Interviewer: The starting design is a nanobody against a PD-(D/E)XK endonuclease-like domain-containing protein.

Nanobody sequence: EVQLVESGGGLVQPGGSLTLSCAASGFTVSDPIMAWYRQAPGKKRELVAWIGNNGKTLHMDSVKGRFTISRDNAKNSVYLQMNSLRAEDTAVYYCAKWDVGPRMSDPKGEYYWGQGTLVTVSS

Target sequence: MNLDALRNRDWRKRGRVFEHRDPPLEFEELECDDSGEYRQYTIPDGSRLYSMTSMLGMTSDHTWLDEWRERLGAEAADAETSRCAERGEGVHFSCEHYLNNEPMEKVLEASGNYQWLFKQLKGVLDKRVGVVWVQEIPLYSKSMRVAGRVDLIATWLNENGEWELCVIDFKTSNHVKQKCNIQDYQAQLCGYAKCFYDMFGIKINRLVNIIATEARLEPTIIEFTTRESVPILAQRVKAFHKLLEERA

In silico complex, binder last:
């Protein structure tokens, strides 16, 4: 009897029940305009803010992406981009449904052909997530002039066996990622922690990317402290504000 | 050593007002989340309001517009101003320090409680 085969059959039928914060945090949904080049949100006072990922896109060097598209050809690059988007969306919905204690059938249906990537994330969620505080809520910061939708804020079991409140973001990737290569992910996580602090007055000191990768069967978990991440976020926000002044 | 001492409870008529005080020692009240909870007889303890690290406040819907949590860093104290009191507000009110920082032993966070102060709203 193959232990891996036995574990594979069991994992689709076995779901953990996640405890959710009681009472839940109250929030207002934000109108999202995804029609232009960069996503924007309308916040309660009526002002419009660019999304966190838009800020990162505006302040990034896109040379690597342009070169990749040229190497592959436009048609092949578009096909791969569409495949990665479908993969990411499906796995994200599986994580959201799973953390919301929905039936495993609905959870697995969301990831479709990418259930094996969801399996990587499920293993981490089962072991490391404590109490779910919020899922997929809009966050914003008027001081940074950004908004976005955070994947998960929950208590997280650290390597010392202790719990801490954490911003958690799910990613899928073709390749294994390393901490030095994901400063945009780090800035995004830190940005959500800052938005959460501005909106709710609650400090979050741990930031986590959980990355399901097609290159291996095991997930990659990359963690940062908020303290170490502030300079990276600040640099991007400063560049972003300068661009906004130029466009005004 | 963490200590939280509530005061200001008492008997009040419906529509009346009370101010609860929580004097803290052993920590700075602006470092953790500070909160007021209440517990009516036979019911579980429930959140009323909290004040975060940066002074941002949150109030439960049942008390929004009537109750106001505040903090005085100079006096190391937290307050709950209760106006337009109703019979259903009758409870023991507890000041709480809620530490959700690193090195928690409980995934719900670390709670420290005061002794409680009784508020009775009676017509």
């Amino acid at each position: 009897m193959n232990l891996d085969a036995l574990r594979n059959r069991d994992w689709r039928k076995r779901g953990r029940v996640f405890e959710h914060r009681d009472p839940p945090l109250e929030f207002e949904e934000l109108e999202c305009d995804d029609s232009g080049e960069y996503r924007q949100y309308t916040i309660p006072d009526g002002s419009r803010l660019y999304s966190m990922t838009s800020m990162l896109g505006m302040t990034s060097d896109h040379t690597w992406l342009d070169e990749w598209r040229e190497r592959l050809g436009a048609e092949a690059a578009d096909a791969e981009t569409s495949r990665c988007a479908e993969r990411g969306e499906g796995v994200h919905f599986s994580c959201e449904h799973y953390l919301n204690n929905e039936p495993m059938e609905k959870v697995l249906e969301a990831s479709g052909n990418y259930q094996w990537l969801f399996k990587q994330l499920k293993g981490v969620l089962d072991k490391r997530v404590g109490v779910v505080w919020v899922q997929e809520i809009p966050l914003y910061s008027k001081s940074m002039r950004v908004a976005g939708r955070v994947d998960l804020i929950a208590t997280w079991l650290n390597e010392n066996g202790e719990w801490e409140l954490c911003v958690i973001d799910f990613k899928t990737s073709n390749h294994v990622k390393q901490k030095c290569n994901i400063q945009d992910y780090q800035a995004q996580l830190c940005g959500y922690a800052k938005c959460f602090y501005d909106m709710f007055g609650i400090k979050i000191n741990r930031l986590v990317n959980i990355i399901a990768t097609e290159a291996r069967l095991e997930p990659t978990i990359i963690e940062f402290t908020t303290r170490e991440s502030v300079p990276i976020l600040a640099q991007r926000v400063k560049a972003f504000h300068k661009l906004l002044e130029e466009r005004a | 050593e963490v200590q939280l001492v509530e005061s200001g409870g008492g008997l009040v008529q419906p529509g009346g007002s009370l101010t609860l005080s929580c004097a803290a020692s052993g920590f700075t009240v602006s470092d953790p989340i500070m909160a007021w909870y209440r517990q009516a007889p036979g019911k579980k303890r429930e959140l009323v309001a909290w004040i975060g690290n940066n002074g941002k406040t949150l109030h439960m819907d049942s008390v929004k517009g009537r109750f106001t949590i505040s903090r005085d860093n100079a006096k190391n104290s937290v307050y709950l101003q209760m106006n337009s009191l109703r019979a259903e507000d009758t409870a023991v009110y507890y000041c709480a320090k809620w530490d959700v920082g690193p090195r928690m032993s409980d995934p719900k966070g670390e709670y420290y409680w005061g002794q409680g102060t009784l508020v009775t709203v009676s017509s």

With residues numbered sequentially along each chain, how does the nanobody sit?

Designer: The structures and binding outcomes here are all computed predictions, not measurements. CDR2 lies against the target's Y197 to K203, where a helix runs into a loop. CDR3 covers the target strands carrying W133 and W163, and its K108 forms a salt bridge with target E19. Framework residues L47 and M60 rest on target P23.

Interviewer: In CDR3, M104 touches target W163 and E164, while P107 touches G130 and W163. What do M104→W and P107→S do together?

Designer: Predicted binding is much weaker, and no reliable pose emerges. Extra bulk at 104 or lost rigidity at 107 could disturb the loop, but the effects can't be separated.

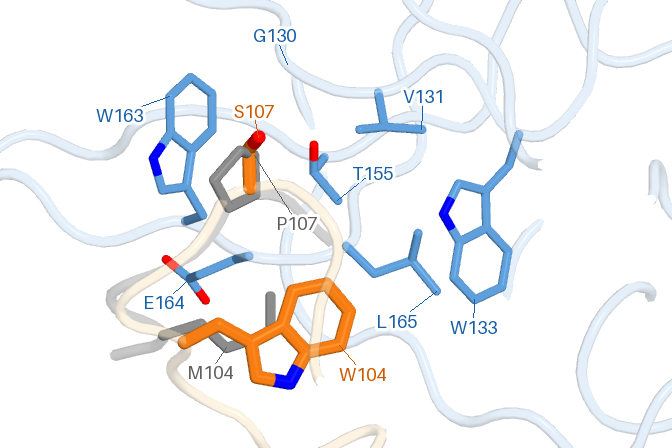
M104→W and P107→S near target G130, T155, W163 and E164, with old side chains gray, new ones orange and target residues blue. Only one of the repeated predictions is pictured each time, with dashes for its possible hydrogen bonds; the text goes by what most predictions agree on, which may be fewer bonds.

Interviewer: P107 also hydrogen-bonds through its backbone to target T155. What about P107→L alone?

Designer: Predicted affinity falls, and the placement becomes uncertain. Leucine is hydrophobic too, so proline's compact, constrained ring is probably what counts.

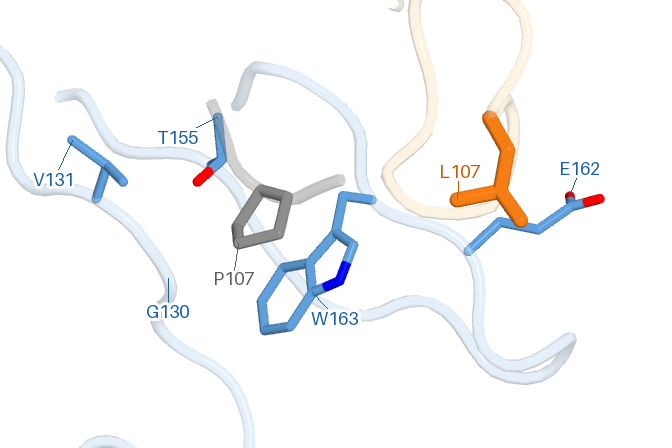
P107→L laid onto the earlier pose, beside target G130, T155 and W163.

Interviewer: G52 in CDR2 only grazes target F200 and G201. How does G52→Y fare?

Designer: It is predicted to bind more weakly, with no dependable pose. There may be little room for a ring so near the target's backbone.

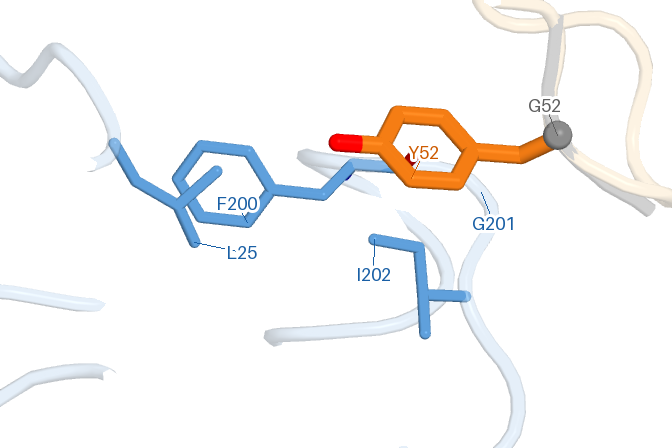
G52→Y laid onto the earlier pose, near target F200, G201 and I202.

Interviewer: The binder's W50 leans on target I202. What happens with W50→D?

Designer: Predicted binding is weaker, and the new contacts are unclear. A small, charged aspartate is presumably a poor cover for the target's hydrophobic isoleucine.

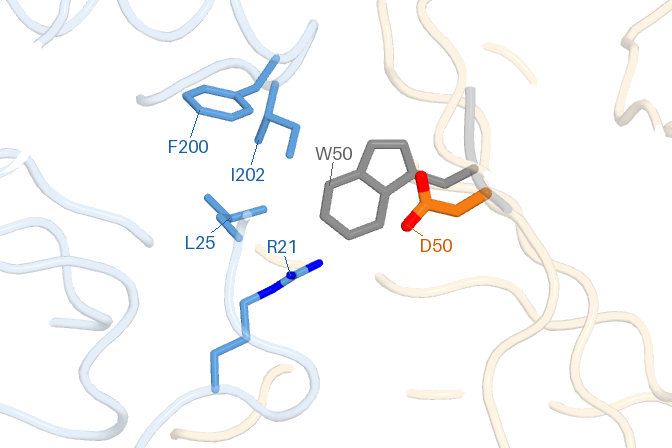
W50→D with target R21, L25, F200 and I202.

Interviewer: Back at the binder's glycine beside target F200 and G201, what does G52→Q do?

Designer: Predicted affinity falls sharply, leaving no convincing pose. Both replacements suggest a need for glycine's smallness or backbone freedom, though size alone doesn't explain why glutamine fares worse than tyrosine.

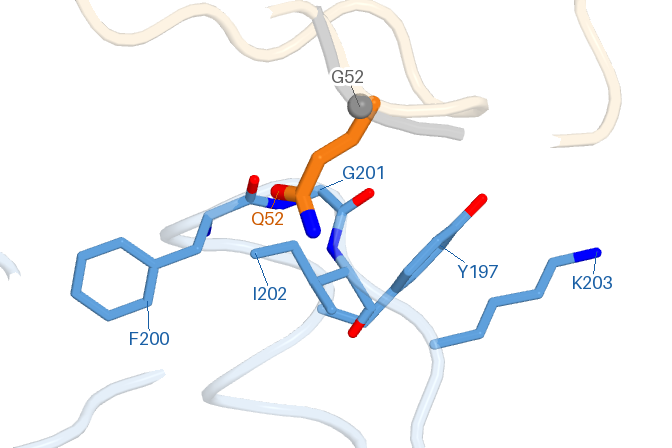
G52→Q laid onto the earlier pose, near target F200, G201 and K203.

Interviewer: The binder's N54 touches target Y197 and G201. Suppose N54→V comes with M104→W, at the contact with target W163 and E164?

Designer: That design is predicted to bind far more weakly and can't be placed reliably. Valine lacks asparagine's polar amide and tryptophan adds bulk, so either mutation could be responsible.

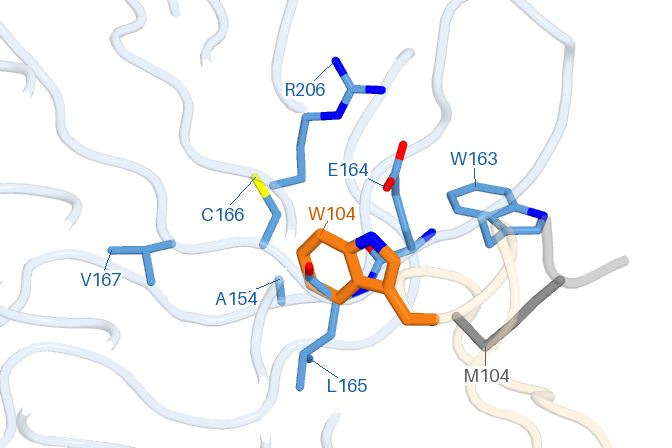
M104→W laid onto the earlier pose, near target W163, E164 and L165.

Interviewer: N54's side chain hydrogen-bonds to the backbone of target Y197. And N54→H by itself?

Designer: Predicted binding is much weaker, with no settled pose. Histidine can form hydrogen bonds, but its ring probably can't reproduce the amide's geometry.

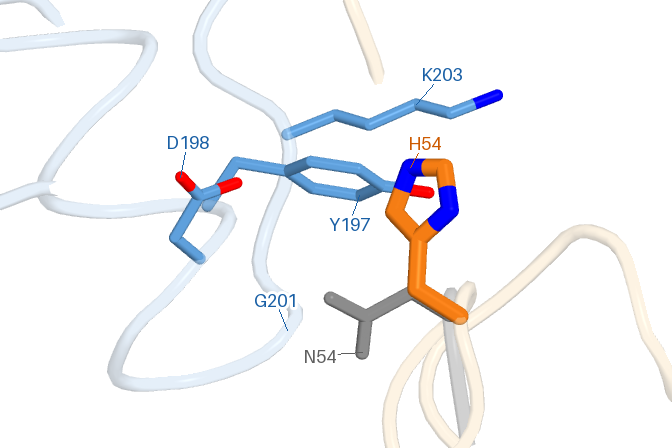
N54→H laid onto the earlier pose, beside target Y197, D198 and G201.

Interviewer: The starting design is still the current lead, and its L58 just brushes target L25. What does L58→R do?

Designer: Predicted affinity rises, making this the current lead. R58 lies against target F200 and hydrogen-bonds to the backbones of E26 and M199. Arginine's long stem and hydrogen-donating tip likely exploit a surface that leucine hardly reaches. Elsewhere, binder V100 gains a backbone hydrogen bond with target L165.

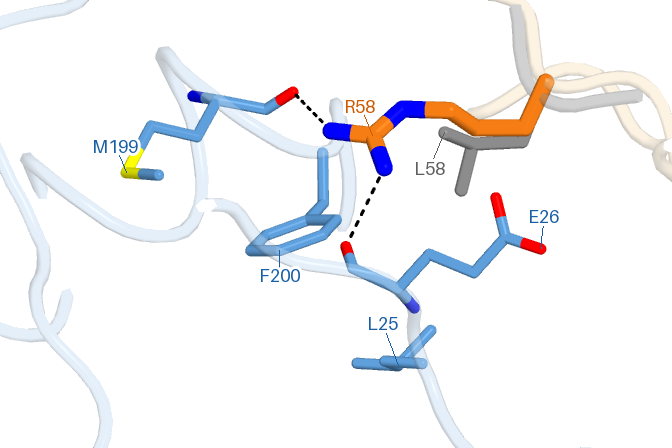
L58→R with target L25, E26, M199 and F200.

Interviewer: With R58 carried forward, how about N54→I, at the contact with target Y197 and G201?

Designer: Predicted affinity falls steeply, and the pose is uncertain. Isoleucine's side chain cannot hydrogen-bond to target Y197. Taken with the valine and histidine designs, this suggests that asparagine's shape and polarity both matter.

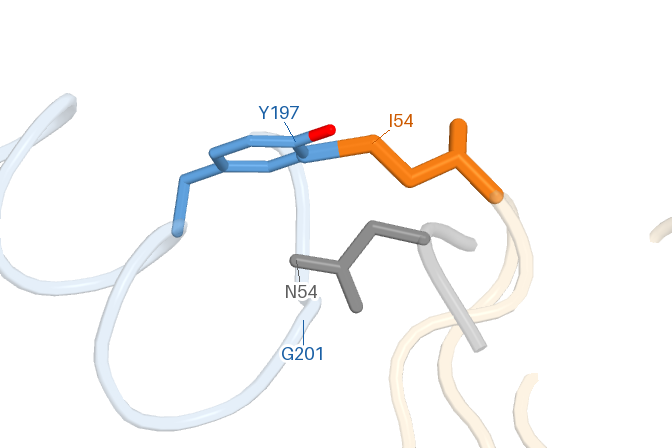
N54→I beside target Y197 and G201.

Interviewer: Binder N53 touches target K203, hydrogen-bonds to its backbone, and pairs backbone to backbone with G201. What follows from N53→L?

Designer: The design is predicted to bind much more weakly, without a trustworthy pose. A purely hydrophobic side chain seems ill suited to this polar spot beside a lysine.

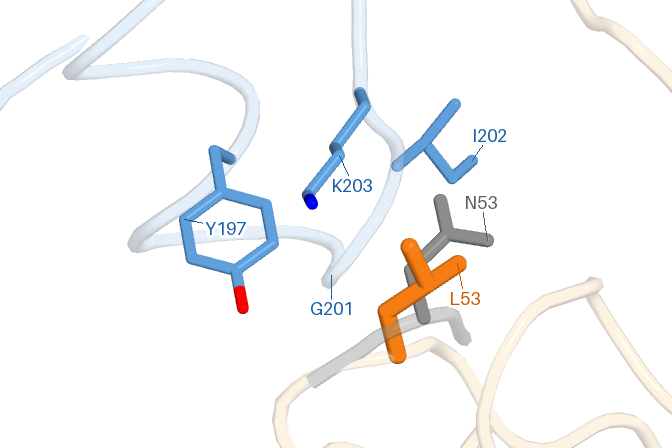
N53→L with target G201, I202 and K203.

Interviewer: K56 in CDR2 rests against target F200 and G201. What about K56→S?

Designer: Predicted binding is weaker. Serine hydrogen-bonds to the backbone of target G201 but gives up the packing, and binder V100 no longer packs against target L165. Lysine's long hydrocarbon stem is probably worth more than the new bond.

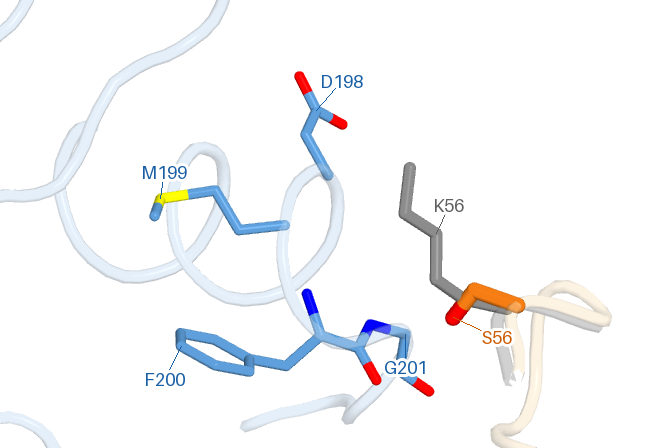
K56→S near target M199, F200 and G201.

Interviewer: In CDR1, I33 contacts target I202. How does I33→V compare?

Designer: It is predicted to bind more tightly, so V33 joins R58 in the current lead. Valine still touches target I202. Being one carbon smaller may ease the fit, but the contacts don't explain the gain.

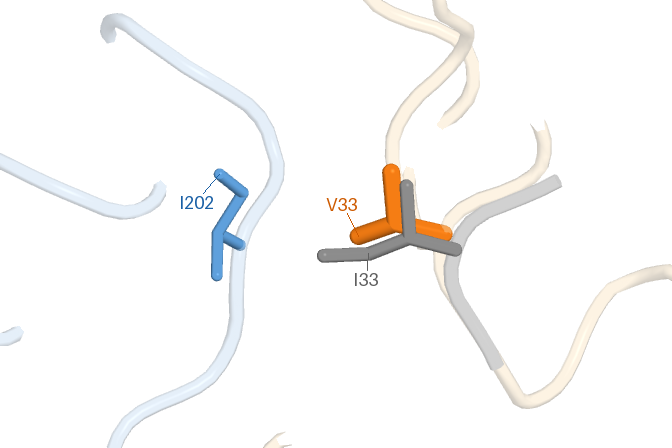
I33→V beside target I202.

Interviewer: Binder P107 still meets target W163 and T155. What does P107→K do?

Designer: Predicted affinity falls a long way, and no clear pose remains. As with serine and leucine, losing the ring may loosen the loop, and lysine's charge could add a further cost.

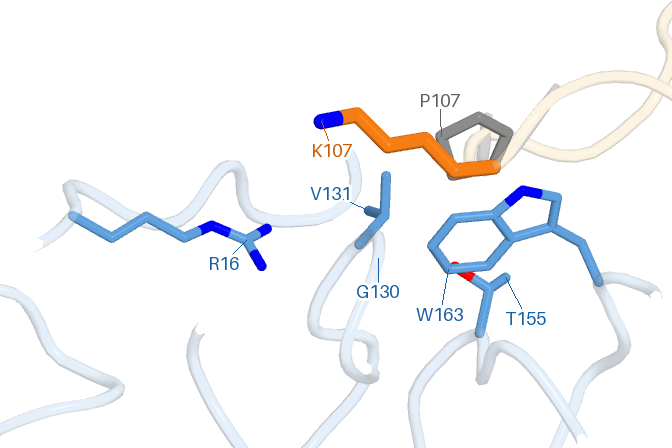
P107→K with target R16, G130, T155 and W163.

Interviewer: Binder N53 sits against target G201 and K203, and binder V100 against target W133 and L165. What about N53→E with V100→L?

Designer: Predicted binding is stronger, and both mutations enter the current lead. E53 keeps the backbone pairing with target G201 and trades the hydrogen bond to K203's backbone for a salt bridge with that lysine. L100 keeps valine's contacts, perhaps filling the hydrophobic patch more fully. Either or both could supply the gain.

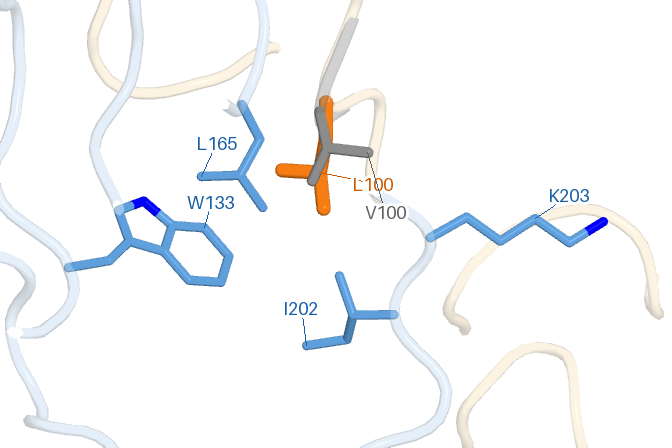
V100→L with target W133, L165, I202 and K203.

Interviewer: Y111 in CDR3 has no consistent contact with the target. What happens with Y111→W?

Designer: Predicted binding is far weaker. Tryptophan makes no lasting contact either, while binder M104 loses a contact with target T155. The larger ring might shift CDR3, though the contacts hardly account for so large an effect.

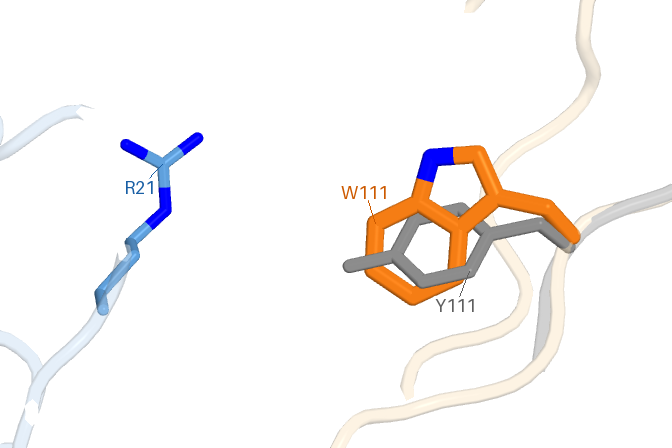
Y111→W with target R21.

Interviewer: In the current lead, M104 lies across target T155, W163 and E164. How does M104→S fare?

Designer: Predicted affinity falls. Serine retains the packing and backbone hydrogen bond with target W163 but loses T155 and E164, and binder P102 loses a backbone hydrogen bond to target N158. Methionine's flexible length probably lets it span these strands.

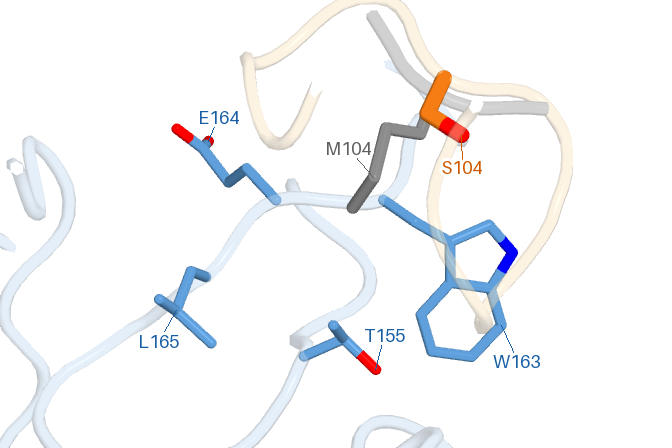
M104→S with target T155, W163, E164 and L165.

Interviewer: Which design is best overall?

Designer: The one carrying I33→V, N53→E, L58→R and V100→L, which is predicted to bind much more tightly than the start and has a confidently modelled interface.

Its sequence is: EVQLVESGGGLVQPGGSLTLSCAASGFTVSDPVMAWYRQAPGKKRELVAWIGENGKTRHMDSVKGRFTISRDNAKNSVYLQMNSLRAEDTAVYYCAKWDLGPRMSDPKGEYYWGQGTLVTVSS

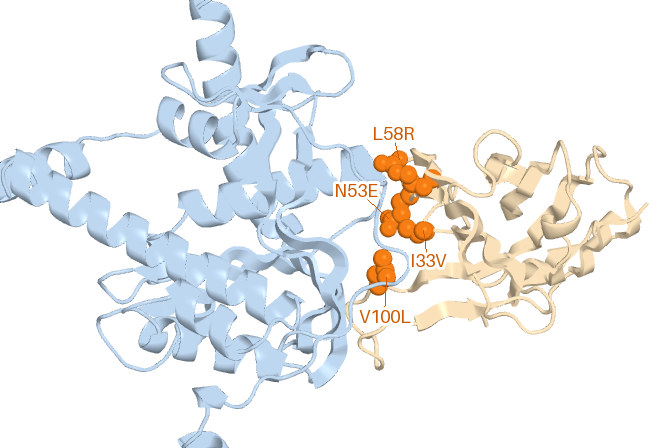
The whole final complex, with the target pale blue, the binder pale orange and side chains that differ from the start as orange spheres.

Interviewer: So what does this target want from a binder?

Designer: Along the target's Y197 to K203, the predictions favor a CDR2 that hydrogen-bonds to exposed backbone and covers F200. That means asparagine at binder position 54, long side chains in K56 and R58, and glycine at 52. They also favor keeping W50, which rests on target L25 in the final model, and valine at 33, although it shows no steady contact there.

On the target's strands, they favor hydrophobic CDR3 side chains: W98 and L100 against target W133, and M104 and P107 against target W163. Glutamate at binder position 53 complements target K203, though it and L100 are supported only as a pair. The predictions argue against adding a side chain at 52, putting hydrophobic residues at 53 or 54, shortening 56 or 104 to serine, replacing P107, or enlarging Y111 to tryptophan.